Fitting a helical minibinder to a CYTH domain protein

A protein surface that mixes acidic side chains, exposed hydrophobic groups and open strand backbone poses a chemical problem. A binder has to cover the greasy parts without stranding the polar groups beside them, which give up water as the two proteins meet. Such a site occurs on the target here, a CYTH domain-containing protein from Gemella.

The target sequence is: MENIEIEFKNLLTEQEYTRIYDYYKLSNCPDILNVNHYYDTKNYELKNNNCAFRIRISNLLREMTLKIKRDKGNLEINVPVSSEKIPEIISLENLPLEIQEKLKLFKIKDELKLINKIETIRKELKLEKGLLVLDKTTYINNIEDYELEFEVFDYLEGKKEFLSILNNLSLERKKAIPKIARAEHYKKNIQ

The starting binder, a helical design of 63 residues, is: MIEKVYKIAKDLYFGLKRGELDPEAYQKFLRMVKEFLENPSTPEEKKERLRSNLKRIQALVKR

Co-folded model of the target and the binder:
């Protein structure tokens, strides 16, 4: 299934995370426990084409996702998976046809290798103008960070509301690069 | 008036993301979009937004 996902992201200190958590009473929301397994070719061809591929296993679903970056939002291709097994290598012919066709447009021919694993405890709350998402994420070597996301349907209305949320809660605007980019950065800096 | 269509689209989007479809709201959305797209007085910018909203909602309905 193909979808345009529009969201705004902000990195948080632990104090800011707690402030959001308490303000919206997110203790009343169920935890979504996501384990994301990210893949790329040996030469990082997905990253170089502003794409990311993952297999997500969670308490709610199991899903493959190809994300393709756009100016306003991301194009997402989501395909359900039945298996919990996470291969080290995925041959391209074993991917869903819809994903294979997108990779062919980028002329990507190499197999995908598992490059990173990211574990997120997520809270979600539907607000009038979008979906508030609060993430506590654990990366390789137990590095943790915190992130606010605001998923919206309309870009301009959503941006205005997102900035209003930041202002009302005295949150510093700190744009977040994608979790996989942060995960790779953390991995590199440990070595 | 057209703002009501944008609101219905937003509510449908987030409902569908949760696996929920309100059939009455969906049919109303389809009717209102058709009416605005067929009206020559509707500004082209607003028609393009409605077409984009329609495409995005229909993609989720078919999952």

All structures here are predicted, and each verdict on binding is computed from them rather than measured. Each round makes substitutions in the parent, meaning the best design so far.

At the start, the binder's first helix presents Lys10, Tyr13 and Lys17 to the target's Glu128, Glu151 and Glu157. Its third helix meets the target's amino-terminal strand and Asp154. Both helices touch the ring of target Phe153.

Round 1 puts tryptophan in place of Tyr13, asparagine in place of Phe14, methionine in place of Arg56 and tryptophan in place of Arg63. Predicted affinity falls steeply. The variant has no reliable placement on the target, so only the old contacts offer clues. In the parent, Tyr13 hydrogen bonds to target Glu151, Phe14 covers a patch around target Leu131, Arg56 hydrogen bonds to the backbone of target Ile4 and Phe153, and Arg63 touches target Met1. Methionine's side chain cannot donate those bonds, and asparagine offers little hydrophobic surface, but the blame cannot be assigned to any one substitution. The parent stays.

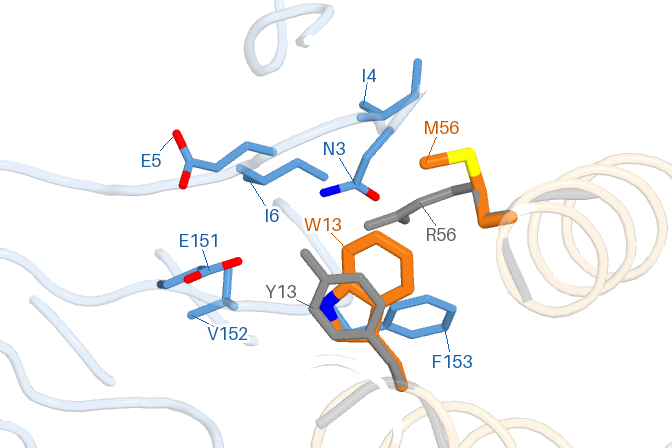
Tryptophan in place of Tyr13 and methionine in place of Arg56, overlaid on the parent's pose near target Ile4, Glu151 and Phe153, with old side chains gray, new ones orange and target residues blue. The close-ups each come from a single predicted structure, whose polar contacts are dashed; the text counts only contacts that most of the models share.

Round 2 combines methionine in place of Lys10, alanine in place of Arg49, serine in place of Asn53 and proline in place of Arg56. The variant ranks far worse and is dropped, with no trustworthy model of the complex. The substitutions remove the charges that pair Lys10 with target Glu157 and Arg49 with target Asp154, and shorten a neighbor of target Phe153. Proline also cannot make the hydrogen bonds of Arg56 and may distort the third helix. Any of these could contribute.

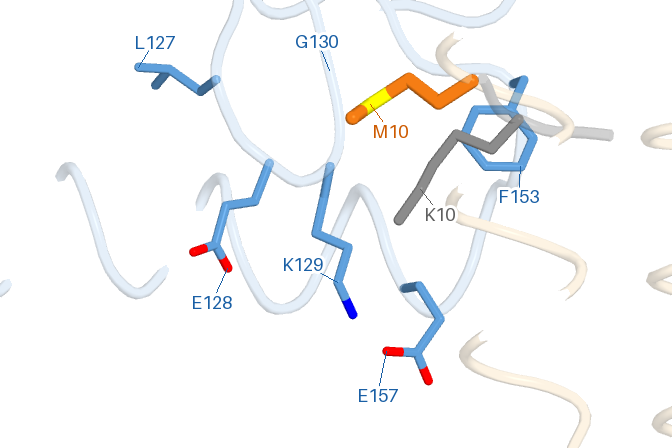
Methionine in place of Lys10, near target Glu128, Lys129, Phe153 and Glu157.

Round 3 tries tryptophan in place of Phe14, and computed binding goes up. From the first helix, the new ring lies against the same target residues as the old one: Lys126, Gly130, Leu131, Glu151 and Val152. The larger indole probably covers this patch more fully, including the hydrocarbon stems of its charged side chains. Elsewhere, binder Arg56 gains contact with target Ile6, while binder Lys10 loses its hydrogen bond to the backbone of target Glu128 and its contact with target Lys129. Trp14 is carried forward.

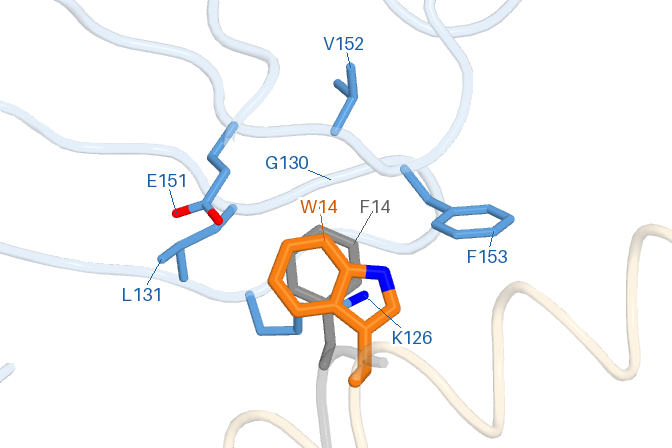
Tryptophan in place of Phe14, with target Lys126, Gly130, Leu131, Glu151 and Val152.

In round 4, arginine in place of Lys17 leaves predicted affinity about the same. Either side chain forms a salt bridge from the first helix to target Glu151, which suggests that the shape of the charged group matters little here. The parent keeps its lysine.

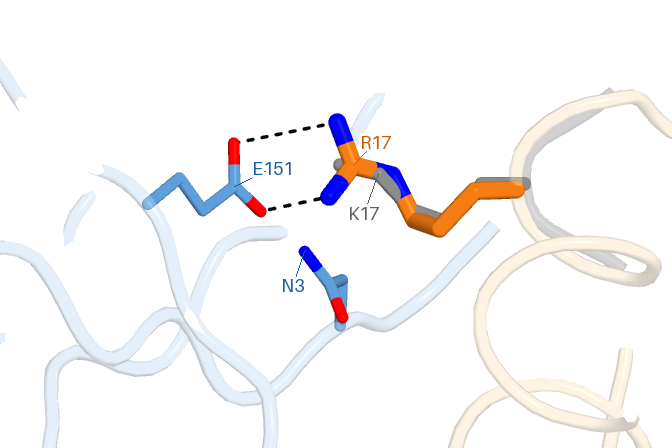
Arginine in place of Lys17, beside target Asn3 and Glu151.

Round 5 introduces aspartate in place of Tyr13, glutamine in place of Lys17, glutamine in place of Arg49 and phenylalanine in place of Leu60. This design is predicted to bind far worse, and its position on the target is uncertain. The glutamines cannot sustain salt bridges to target Glu151 and Asp154, and aspartate would bring a negative charge toward Glu151, where tyrosine donates a hydrogen bond. Phenylalanine adds bulk where leucine touches target Asn3. Poorer charge matching is a plausible cause, though no substitution is tested separately. None is kept.

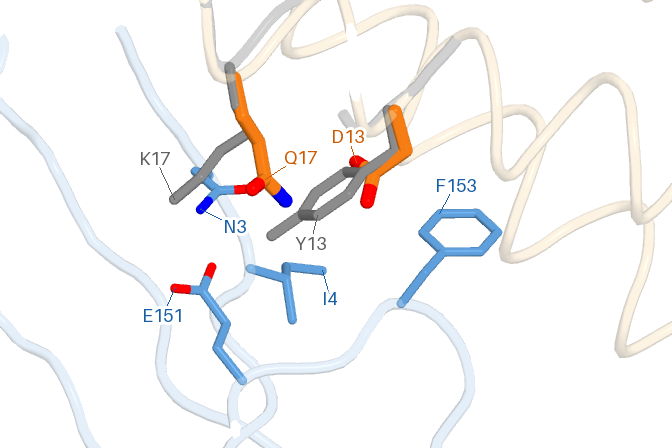
Aspartate in place of Tyr13 and glutamine in place of Lys17, overlaid on the parent's pose near target Asn3, Glu151 and Phe153.

With glycine in place of Ala9 in round 6, predicted affinity rises. Alanine's methyl group rests against target Phe153, whereas glycine hardly reaches the ring. New contacts appear along the binder's third helix: Arg49 meets target Leu156, Asn53 hydrogen bonds to target Asp154, and Lys55 touches target Ile4. Glycine usually costs a helix some stability, but removing this methyl from the first helix may let the binder settle more closely around Phe153. Gly9 joins the parent.

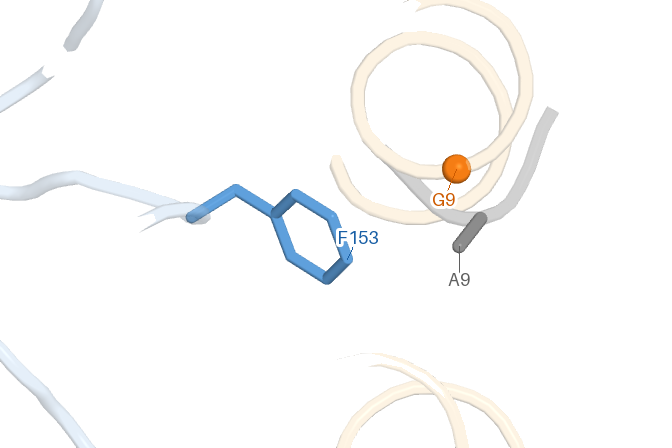
Glycine in place of Ala9, next to target Phe153.

Round 7 puts lysine in place of Arg56, and the design ranks better. In the parent, this third-helix arginine hydrogen bonds to the backbone of target Ile4, Val152 and Phe153. Lysine retains the bonds to Ile4 and Val152 and still lies against target Ile4, Ile6 and Phe153, while binder Lys55 slips away from Ile4. The contacts alone do not explain the gain, although a compact amine may fit among the backbone carbonyls more easily than a broad guanidinium. Lys56 is kept.

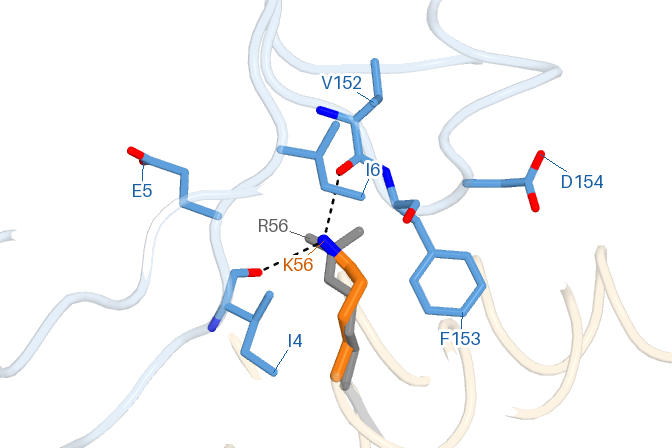
Lysine in place of Arg56, among target Ile4, Ile6, Val152 and Phe153.

Round 8 tests alanine in place of Arg18, and computed binding is essentially unchanged. Neither residue makes a lasting contact with the target from this first-helix position. Binder Arg63 loses touch with target Met1 at no evident cost. Arg18 remains.

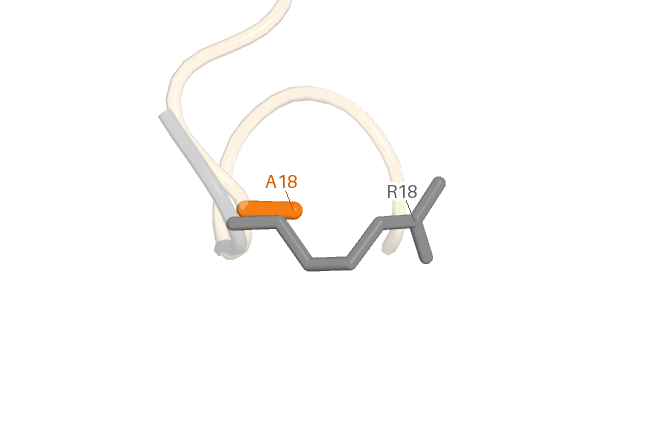
Alanine in place of Arg18, with no target residue near enough to be drawn.

In round 9, phenylalanine in place of Lys56 sends computed binding sharply down, and no dependable bound arrangement emerges. The surrounding Ile4, Ile6 and Phe153 of the target might seem to invite an aromatic ring. However, lysine also donates hydrogen bonds to the backbone there, and a rigid ring would probably crowd those carbonyls while leaving them without a partner. The parent keeps Lys56.

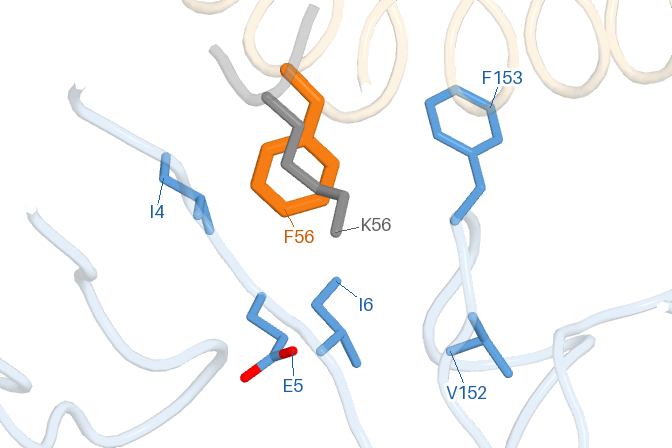
Phenylalanine in place of Lys56, with target Ile4, Ile6, Val152 and Phe153.

Round 10 puts asparagine in place of Arg49, and the variant ranks about level with the parent. The salt bridge from the third helix to target Asp154 becomes a hydrogen bond, and contact with target Leu156 persists. Binder Lys10 also regains its bond to the backbone of target Glu128. A neutral polar partner seems adequate for Asp154, but without a clear gain Arg49 stays.

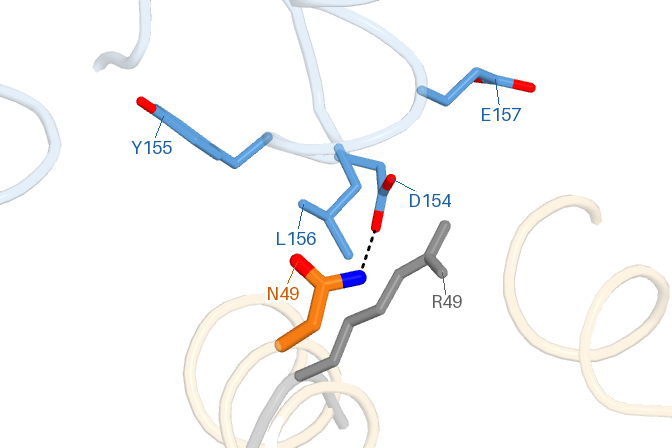
Asparagine in place of Arg49, near target Asp154 and Leu156.

With alanine in place of Tyr6 in round 11, predicted affinity is lower. Both residues only graze target Phe153 from the first helix, but binder Lys10, a turn along, loses a salt bridge that it makes to target Glu128 in the parent. The effect may be indirect, with a side chain larger than alanine helping to hold this region in position. The substitution is discarded.

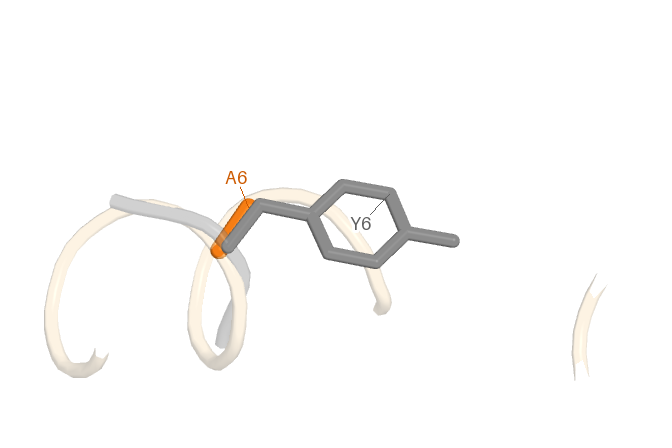
Alanine in place of Tyr6, with no target residue close enough to appear.

Round 12 tries valine in place of Lys10, which is predicted to bind much worse. The parent's lysine runs past target Phe153 and pairs with target Glu128 and Glu157. The variant cannot be placed with confidence, but valine lacks both that reach and that charge, which likely accounts for the loss. The parent is unchanged.

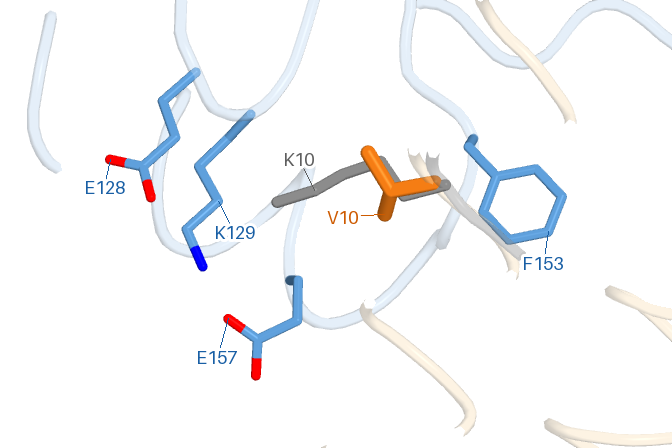
Valine in place of Lys10, with target Glu128, Phe153 and Glu157.

Round 13 tries arginine in place of Lys10, and predicted affinity is higher. Arginine preserves the salt bridges to target Glu128 and Glu157 and the contact with Phe153. It adds a hydrogen bond to the Glu128 backbone and leans on target Lys129, while binder Tyr13 gains a hydrogen bond to target Asn3. The longer side chain, with hydrogen bond donors spread across its tip, appears well suited to spanning these acidic residues. Arg10 is carried forward.

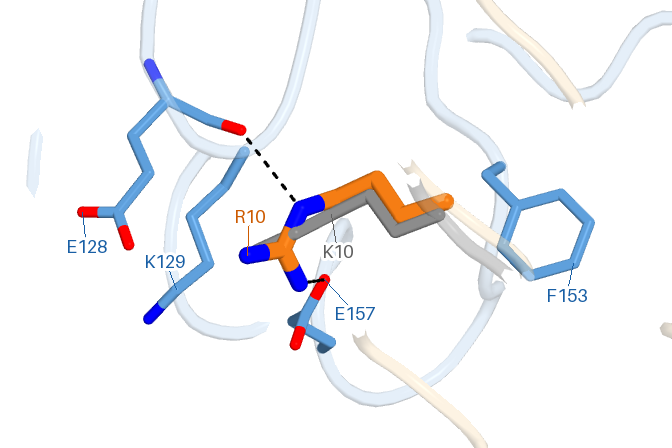
Arginine in place of Lys10, with target Glu128, Lys129, Phe153 and Glu157.

In round 14, with glutamate in place of Lys55, computed binding goes up. The third-helix lysine sits close to target Arg70, positive against positive. Glutamate forms a salt bridge with that arginine and also rests against target Ile4. Turning a repulsion into an attraction is the likely benefit, so local charge deserves a look even on a mostly acidic site. Glu55 enters the parent.

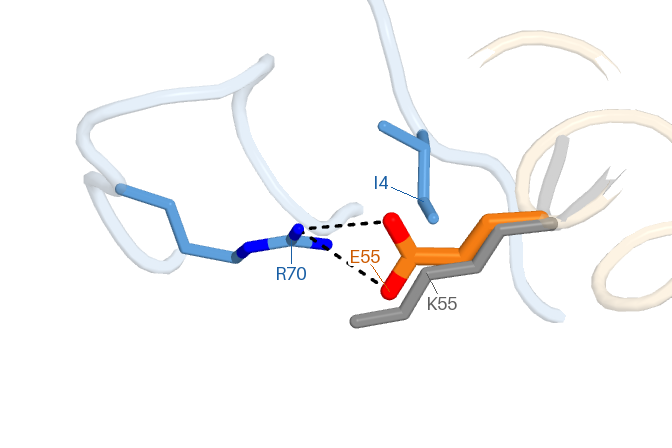
Glutamate in place of Lys55, beside target Ile4 and Arg70.

Round 15 combines valine in place of Tyr6, arginine in place of Met32, valine in place of Ile57 and glutamine in place of Arg63. The design is predicted to bind better. Val6 sits against target Phe153 and Asp154, which tyrosine only brushes, and Val57 maintains the third helix's contact with Phe153. At the binder's tail, where Arg63 has no stable partner, Gln63 touches target Met1 and Glu2 and hydrogen bonds to the Glu2 backbone. Position 32, in the second helix, makes no lasting target contact either way. The added contacts may outweigh a new close approach of binder Glu3 to target Glu157, but the credit belongs to the set, and all four substitutions are kept.

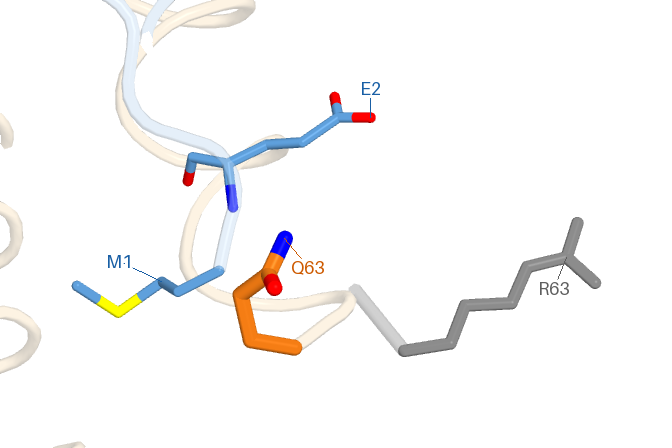
Glutamine in place of Arg63, near target Met1 and Glu2, with the previous binder overlaid on the new pose.

This design is the best overall, with far higher predicted affinity than the start. Its sequence is: MIEKVVKIGRDLYWGLKRGELDPEAYQKFLRRVKEFLENPSTPEEKKERLRSNLEKVQALVKQ

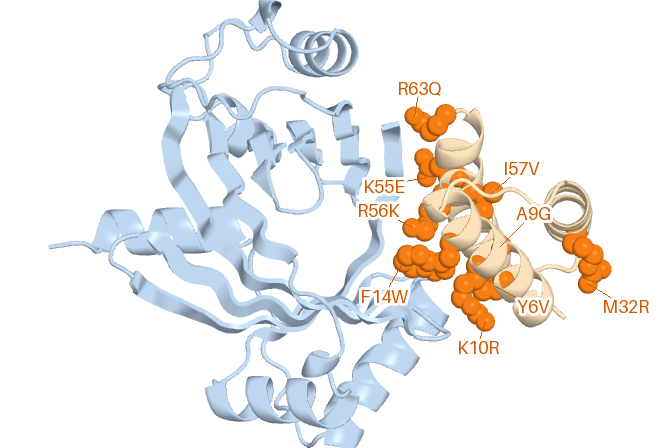
The whole final complex, with the target pale blue, the binder pale orange and side chains that differ from the start shown as orange spheres.

The predictions favor a binder that closes snugly around target Phe153, using Val6, Arg10, Tyr13, Asn53, Lys56 and Val57, with glycine apparently leaving room at position 9. At position 14 they prefer the broad ring of tryptophan over the patch around target Leu131. The choice between basic residues depends on the setting: arginine does better at 10, between target Glu128 and Glu157, lysine does better at 56, against the target backbone, and either serves at 17, opposite target Glu151. Position 55 favors an acid facing target Arg70, while position 49 accepts arginine or asparagine beside target Asp154. Tyr13 and Gln63 supply further modelled hydrogen bonds, though neither is tested alone.

The predictions disfavor hydrophobic replacements for the charged residues at 10 and 56, alanine at 6, a positive charge at 55, and stripping several polar contacts at once. On this target they favor side chains that cover hydrophobic surface while still giving the neighboring carboxylates and backbone carbonyls a partner.